A binder at this site on an alphaproteobacterial aldolase faces a chemically mixed surface. Its helices present aromatic rings and small nonpolar side chains among arginines, lysines and acidic residues, so covering the nonpolar parts also means accommodating charges that are costly to remove from water.

The target sequence is: MNEVFEDRKKGFEKKYELDKDLEFRVLARRDKLFGAWLAEIQGLSGEEAQEYVRHIAQSNFKEPGDQDMFDQALSDFSSKGISMSISELQEKLSLFFHEAKKQIDEE

The starting binder is a nanobody (VHH) with the sequence: QVQLQESGGGLVQAGGSLRLSCAASGSDFMIIAAGWYRQAPGKLRELVAAIPGGDRTNYADSVKGRFTISRDNAKNTVYLQMNSLKAEDTAVYYCNAFIGVEDDLDDYWGQGTQVTVSS

A model of the two together, with the target as the first chain:
Amino acid sequence: MNEVFEDRKKGFEKKYELDKDLEFRVLARRDKLFGAWLAEIQGLSGEEAQEYVRHIAQSNFKEPGDQDMFDQALSDFSSKGISMSISELQEKLSLFFHEAKKQIDEE
Amino acid sequence: QVQLQESGGGLVQAGGSLRLSCAASGSDFMIIAAGWYRQAPGKLRELVAAIPGGDRTNYADSVKGRFTISRDNAKNTVYLQMNSLKAEDTAVYYCNAFIGVEDDLDDYWGQGTQVTVSS
Repeated sequence: MNEVFEDRKKGFEKKYELDKDLEFRVLARRDKLFGAWLAEIQGLSGEEAQEYVRHIAQSNFKEPGDQDMFDQALSDFSSKGISMSISELQEKLSLFFHEAKKQIDEE
Repeated sequence: QVQLQESGGGLVQAGGSLRLSCAASGSDFMIIAAGWYRQAPGKLRELVAAIPGGDRTNYADSVKGRFTISRDNAKNTVYLQMNSLKAEDTAVYYCNAFIGVEDDLDDYWGQGTQVTVSS
């Protein structure tokens, strides 16, 4: 396995072990927000958007890491002619993580 | 509308066992992730056990080896089996579940169930 990828994965998991008391709720909210953004970019609305969000969130919770979610998003974007990079997806996911944590802390 | 209802709490002597249930009611929904929290008087609410997705489970160090979280998807119910109970386990236990419904995707809290462990 790539050493850089493995180091990032281990660091990410270690951080979440230290923040256990809110961890799964924050990640769930993050994926909901991210999925909604992905749906918006694709022009989905109403029921289609909500089903897309549920699918994204459900698939991401089955396995650790976010690779399946990114692969799904890039495949969907490519089928619609939308240009997007892994770097941009990672950046947006980080922004939604911070927003999710803010929302959960205010609850 | 999705509602979560905890049950199974009560008074138990130290060393005893309790099984908490968190039943989700409503139609056309799926539990994606769930967890049990507890809050003792004068303390912050803390995560005790979680199923963050799939068959994975996480536990607070203070309960590891004594508590077991599980779920029954056919009944839309999450369980917390609590063994070897100690006075420090006395708290109100809350379940939280991340649930997908046709027009909604959010987490929900139950109302809580009191667990009291006497010596």

Residues are numbered sequentially along each chain, not by an antibody scheme, and all mutations are in the binder. Every structure and every change in binding described here comes from computation, not experiment. Each design is built on and compared with the current lead, initially the starting nanobody.

Design 1 changes glycine 35 to aspartate, tyrosine 59 to glutamate and aspartate 107 to phenylalanine, with a predicted loss. In the lead, Asp107 in CDR3 forms salt bridges with target Arg25 and Arg29, despite lying near target Glu107, while the other two residues make little or no contact. Removing those bridges is a plausible cause, although the variant cannot be placed reliably on the target.

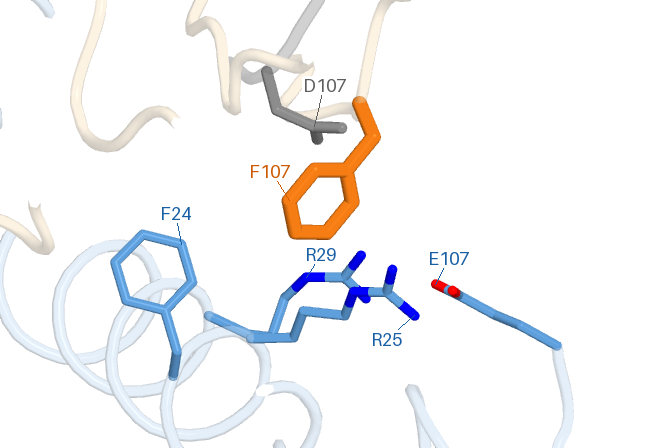
Aspartate 107 to phenylalanine is shown near target Phe24, Arg25, Arg29 and Glu107, with the old side chain gray, the new one orange and target residues blue. Each close-up shows one of several predicted models, with close polar atoms joined by dashes; a bond that most other predictions lack is treated as absent in the text.

Design 2 combines glycine 53 to aspartate, glutamate 102 to serine and aspartate 103 to asparagine, and predicted binding is essentially unchanged. Ser102 keeps the backbone hydrogen bond to target Arg54, which needs no particular side chain. Asn103 makes fuller contact with target Gln50, and Asp53 only grazes target Lys62. The mutations are not kept.

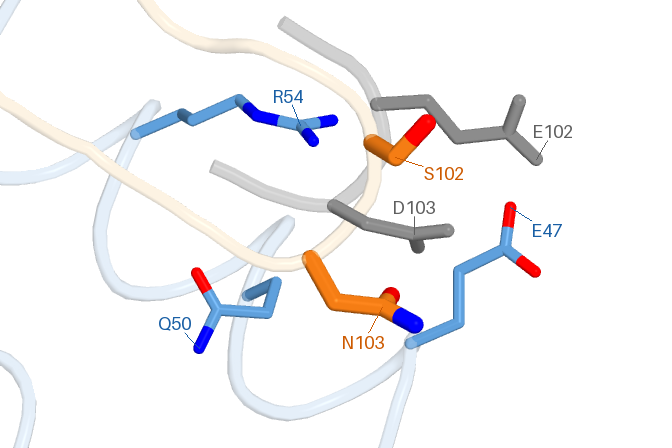
Aspartate 103 to asparagine and glutamate 102 to serine are shown with target Glu47, Gln50 and Arg54.

In design 3, isoleucine 32 to valine, proline 52 to arginine and asparagine 96 to histidine bring a predicted loss. Ile32 in CDR1 rests against target Gln58 and Phe61, and Asn96 in CDR3 against target Phe24 and Arg25, while Pro52 in CDR2 brushes both rings. Any of the mutations could disturb this aromatic patch, but the new contacts are uncertain.

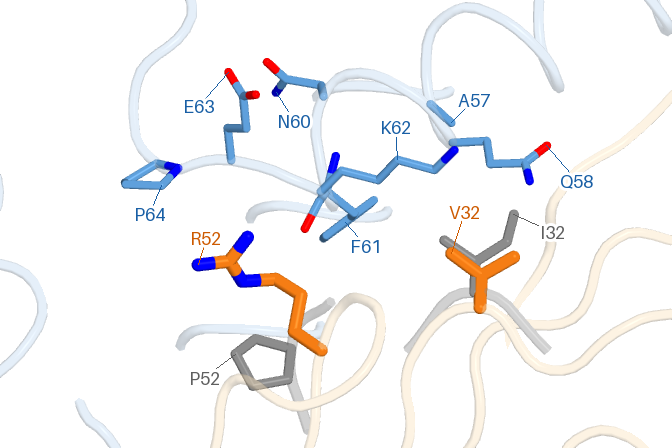
Proline 52 to arginine and isoleucine 32 to valine are overlaid on the lead's pose near target Gln58, Phe61 and Pro64.

Design 4 carries proline 52 to serine, glycine 53 to proline and aspartate 103 to phenylalanine, and the result is a predicted loss. All three original residues contact the target only lightly, and no dependable binding mode emerges, so the contacts do not explain the outcome.

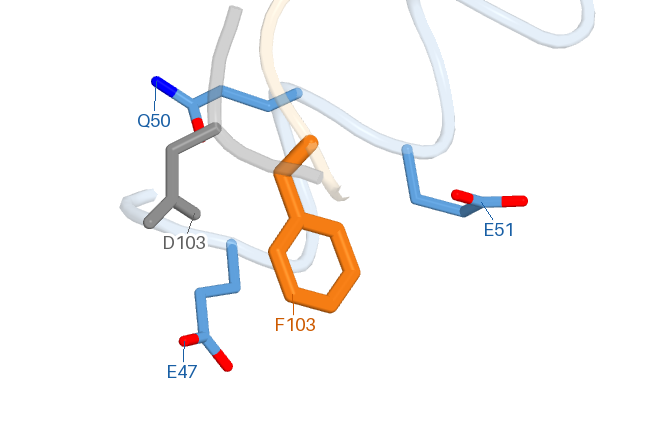
Aspartate 103 to phenylalanine is shown beside target Glu47, Gln50 and Glu51.

Design 5, arginine 56 to serine alone, gives a predicted loss. Arg56 in CDR2 lies against Pro64 in a target loop. Serine may be too short to reach it, though the variant's position is unresolved.

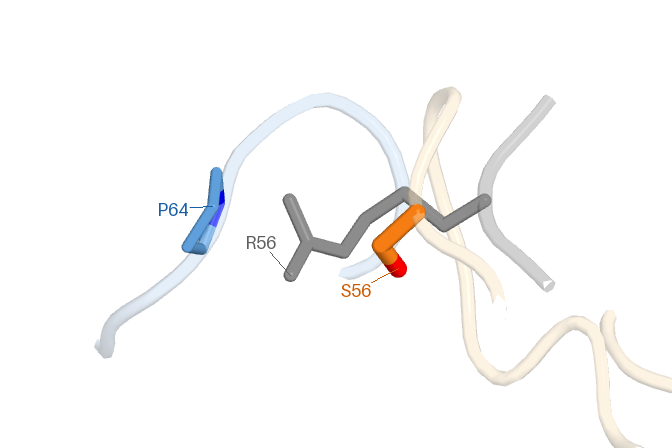
Arginine 56 to serine is shown with target Pro64.

Mutating phenylalanine 98 to glycine in design 6 produces a predicted loss. The CDR3 ring contacts target Ala28 and Phe61, and without it the complex is poorly defined. Glycine probably leaves a nonpolar gap and may also loosen the backbone.

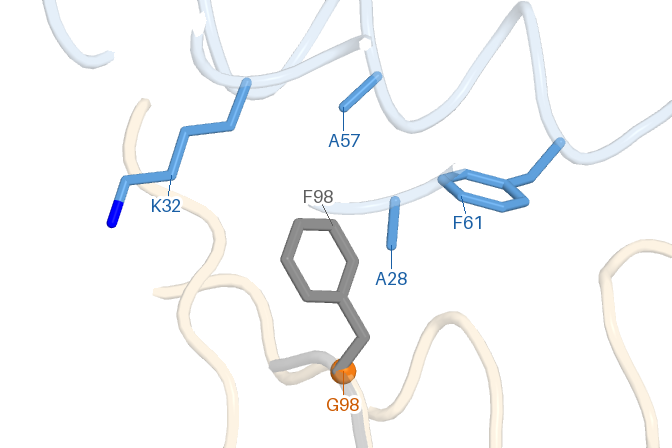
Phenylalanine 98 to glycine is overlaid on the lead's pose near target Ala28, Lys32, Ala57 and Phe61.

Design 7 introduces alanine 33 to asparagine, aspartate 104 to asparagine and aspartate 107 to tyrosine, for a predicted loss. Ala33 sits against target Phe24, where a polar amide may fit poorly, and tyrosine cannot replace the salt bridges of Asp107. With no trustworthy model of the variant, either explanation remains possible.

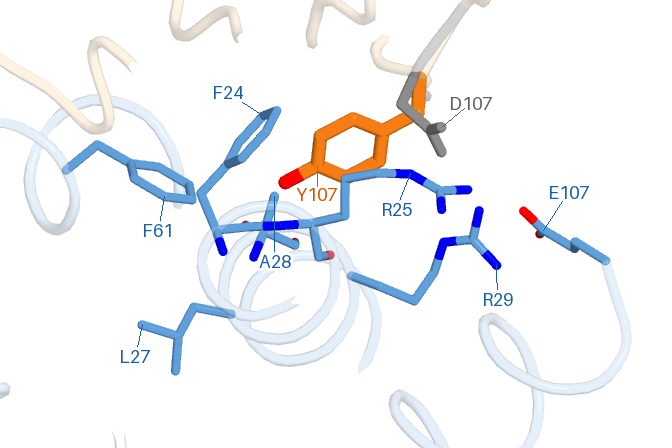
Aspartate 107 to tyrosine is overlaid on the lead's pose near target Phe24, Arg25, Arg29 and Glu107.

With glycine 100 to aspartate, leucine 105 to valine and aspartate 107 to leucine, design 8 shows a predicted loss. Leu105 in the lead touches target Lys32 and Val53 and makes a backbone hydrogen bond to that lysine. The new geometry is uncertain, but valine has less reach, and leucine removes the charge facing the target arginines.

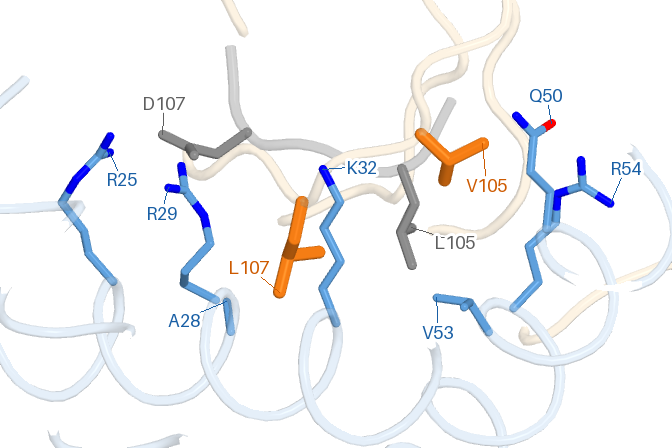
Leucine 105 to valine and aspartate 107 to leucine are shown with target Arg25, Arg29, Lys32 and Val53.

Design 9 changes only glycine 35 to leucine and incurs a predicted loss. Gly35 in CDR1 just reaches target Phe24, and the variant finds no clear placement. There may be little room for a side chain here.

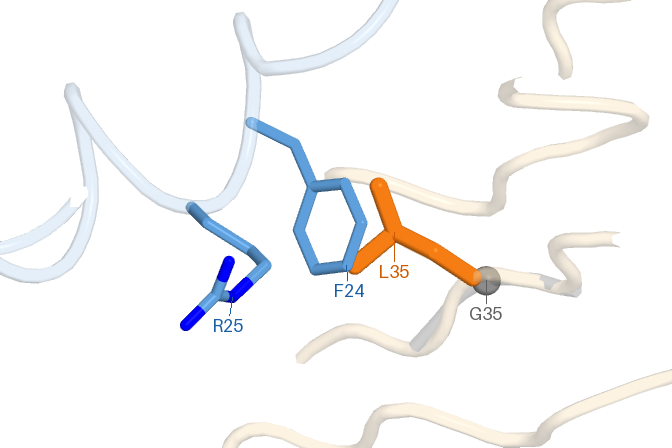
Glycine 35 to leucine is overlaid on the lead's pose beside target Phe24 and Arg25.

Design 10 changes only phenylalanine 98 to valine and yields a large predicted gain, becoming the current lead. Val98 keeps the contact with target Ala28 and exchanges target Phe61 for Phe24. Elsewhere, binder Asp104 gains a salt bridge to target Lys32, and Asp107 settles against target Arg25. Binder Met30 leaves target Gln58, while Leu105 shifts its packing from target Lys32 and Val53 to Ala57. Given the loss with glycine, a compact nonpolar side chain seems to fill this space while letting CDR3 sit better than a ring allows.

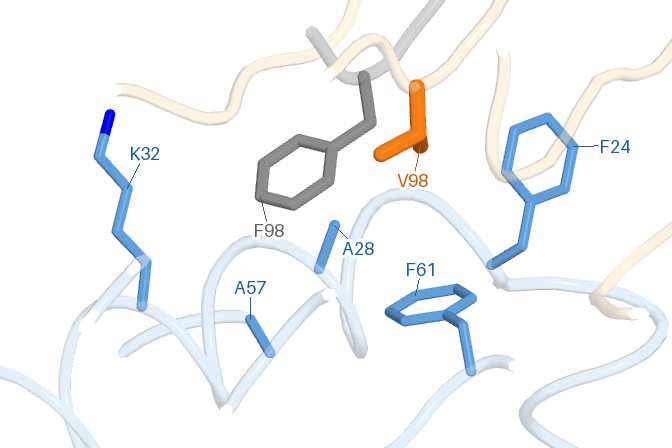
Phenylalanine 98 to valine is shown among target Phe24, Ala28, Lys32, Ala57 and Phe61.

In design 11, glycine 53 to leucine causes a large predicted loss. Gly53 only skims target Phe61, and the variant's contacts cannot be assigned. Since aspartate is tolerated here in design 2, the difficulty may be leucine's nonpolar bulk rather than a strict need for glycine.

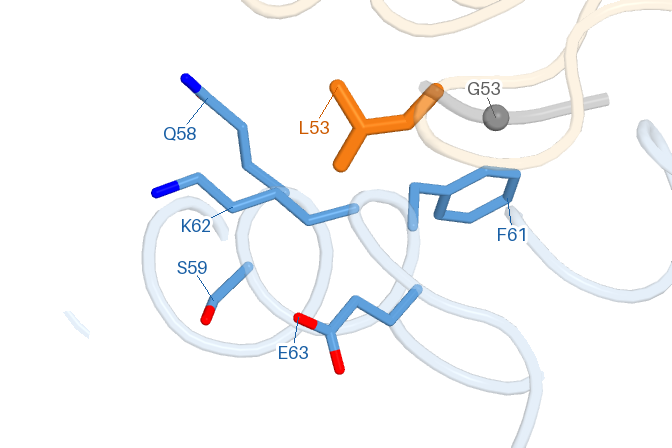
Glycine 53 to leucine is overlaid on the lead's pose near target Gln58, Phe61 and Lys62.

Design 12 alters CDR1 with isoleucine 32 to leucine, alanine 34 to asparagine and glycine 35 to tyrosine, and a large predicted loss follows. Ala34 and Gly35 lie at the edge of contact with target Phe24. Crowding by tyrosine would agree with design 9, but the complex is unresolved and the other mutations may contribute.

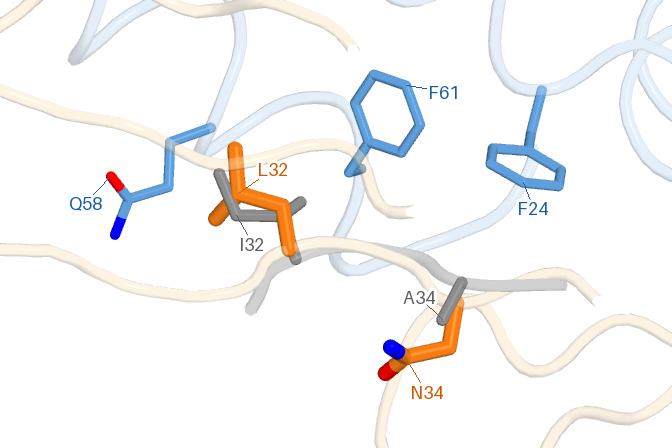
Isoleucine 32 to leucine and alanine 34 to asparagine are overlaid on the lead's pose near target Phe24, Gln58 and Phe61.

Leucine 105 to glutamine, the sole mutation in design 13, gives a large predicted loss. Leu105 contacts target Ala57 and hydrogen bonds through its backbone to target Lys32, whereas the variant has no reliable placement. Glutamine could offer the same backbone bond, which suggests that the side chain's nonpolar character matters.

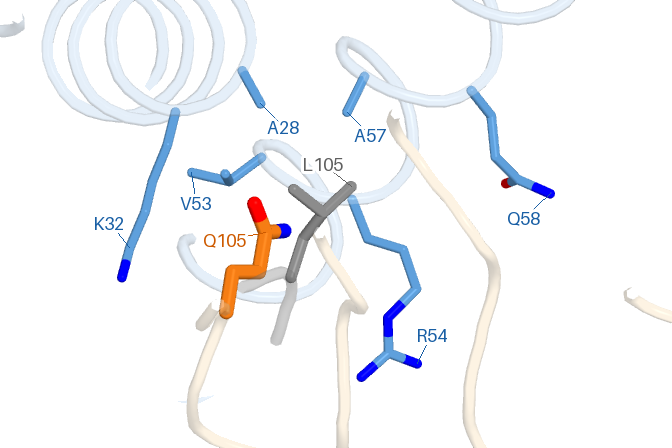
Leucine 105 to glutamine is shown with target Lys32, Val53, Ala57 and Gln58.

Design 14 combines asparagine 58 to leucine, leucine 105 to alanine and aspartate 107 to valine, for a large predicted loss. Binder Asn58 is peripheral, near target Asp21 and Leu22. Although the new contacts are unknown, trimming the side chain against target Ala57 and removing the bridges to target Arg25 and Arg29 seem the likelier causes.

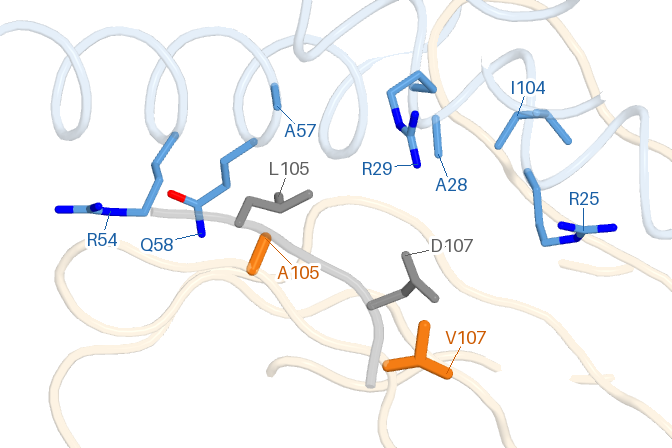
Leucine 105 to alanine and aspartate 107 to valine are shown with target Arg25, Arg29, Ala57 and Gln58.

Design 15 combines aspartate 103 to phenylalanine, aspartate 104 to glutamate and leucine 105 to tyrosine, and its predicted gain makes it the current lead. Phe103 lies against target Glu47 and Gln50, replacing a carboxylate close to that glutamate. Tyr105 keeps the backbone bond to target Lys32 and spreads across target Ala28, Lys32, Arg54 and Ala57. Glu104 loses the salt bridge to target Lys32, which binder Asp106 takes up. Reduced repulsion and broader packing may both help, but neither is isolated.

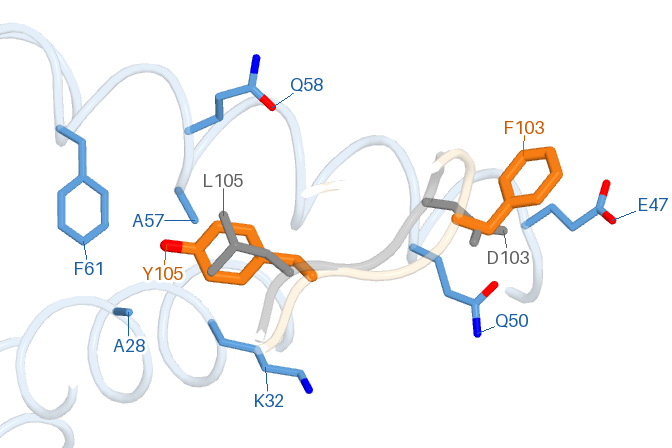
Leucine 105 to tyrosine and aspartate 103 to phenylalanine are shown with target Ala28, Lys32, Glu47, Gln50 and Ala57.

Design 16, asparagine 96 to lysine, results in a large predicted loss. Asn96 fits against target Phe24 and Arg25. A longer, positive side chain could crowd the ring and repel the arginine, though no firm geometry is available for it.

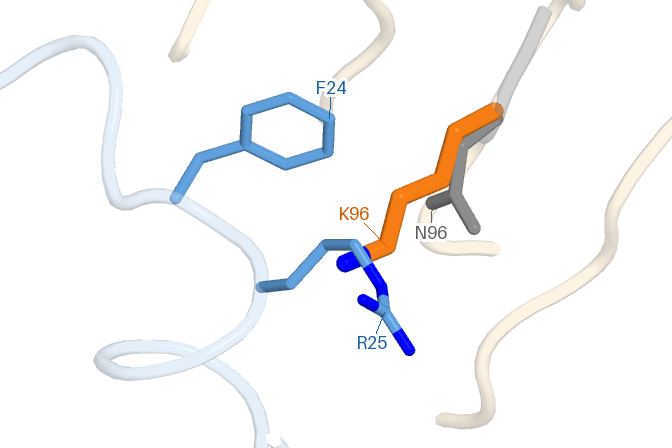
Asparagine 96 to lysine is overlaid on the lead's pose beside target Phe24 and Arg25.

In design 17, isoleucine 32 to leucine, proline 52 to glycine and phenylalanine 103 to aspartate produce a large predicted loss. Leu32 retains target Gln58 but loses Phe61, and Gly52 gives up the proline's contact with target Asp21. Asp103 puts negative charge near target Glu47 and Glu51. Together these changes appear to outweigh a new contact from Val98 to target Phe61 and a hydrogen bond from Tyr105 to the backbone of target Ala28.

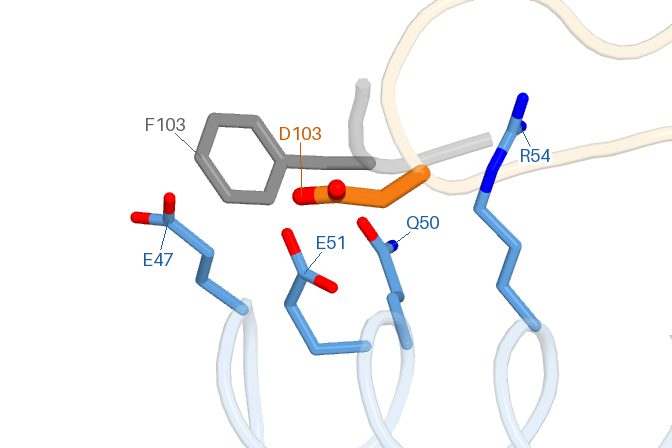
Phenylalanine 103 to aspartate is shown with target Glu47, Gln50, Glu51 and Arg54.

Design 18 carries valine 101 to threonine, glutamate 102 to lysine and tyrosine 105 to leucine, giving a predicted gain and a new lead. Thr101 makes a backbone hydrogen bond to target Arg54, which valine only grazes, and Lys102 preserves its own. Leu105 keeps the bond to target Lys32 and covers a narrower patch, target Ala57 and Gln58, while binder Tyr37 loses contact with target Arg25. The added hydrogen bond may help, as may a positive charge near the target's acidic patch, but no single mutation can be credited.

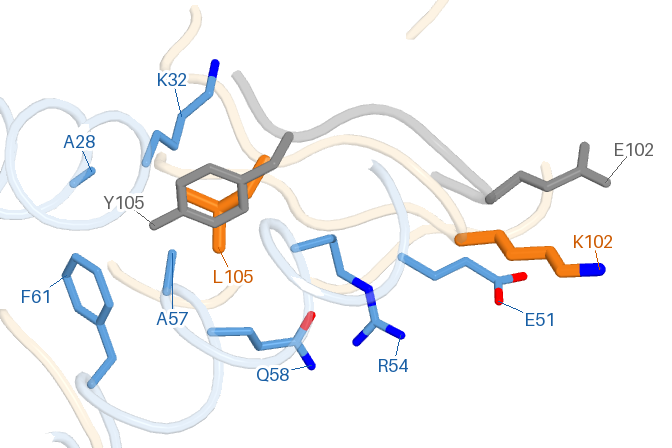
Tyrosine 105 to leucine and glutamate 102 to lysine are shown with target Lys32, Glu51, Arg54, Ala57 and Gln58.

Design 18 is the best overall, with a confidently modelled interface and a large predicted gain over the start. It retains phenylalanine 98 to valine, valine 101 to threonine, glutamate 102 to lysine, aspartate 103 to phenylalanine and aspartate 104 to glutamate, all in CDR3.

Its sequence is: QVQLQESGGGLVQAGGSLRLSCAASGSDFMIIAAGWYRQAPGKLRELVAAIPGGDRTNYADSVKGRFTISRDNAKNTVYLQMNSLKAEDTAVYYCNAVIGTKFELDDYWGQGTQVTVSS

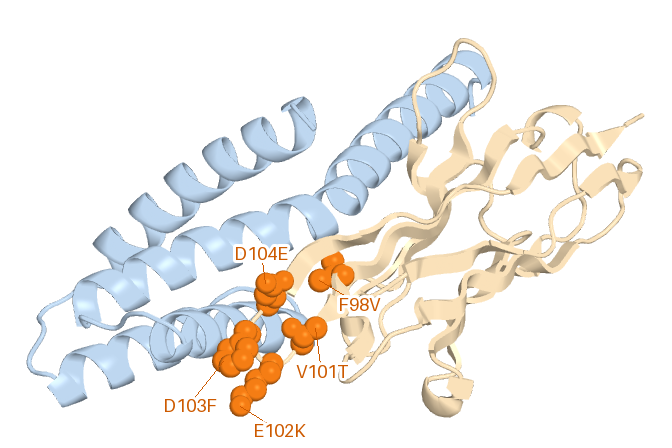
The whole final complex is shown with the target pale blue, the binder pale orange and side chains that differ from the start as orange spheres.

For this target, the predictions favor compact nonpolar side chains over the aromatic and alanine-bearing surface. Val98 against target Phe24 and Ala28 is the clearest case, accompanied by binder Ile32, Ala33, Tyr37 and Ala50 around target Phe24 and Phe61. Position 105 suits leucine or tyrosine against target Ala57. Arg56 is favored over serine at the target loop, where it contacts Pro64 and hydrogen bonds to the backbone of Lys62.

Around this core, the predictions favor matched charges. Binder Asp107 pairs with target Arg25 and Arg29, and Asp106 with target Lys32, while neutral Asn96 and Trp109 lie against target Arg25. The backbone at binder positions 101 and 102 holds target Arg54, and uncharged Phe103 covers target Glu47, Gln50 and Glu51. Single mutations argue against leucine at binder position 35 or 53, lysine at 96, glycine at 98 and glutamine at 105. Replacing Asp107 or restoring an acid at 103 also appears unfavorable, although that evidence comes only from combined mutations.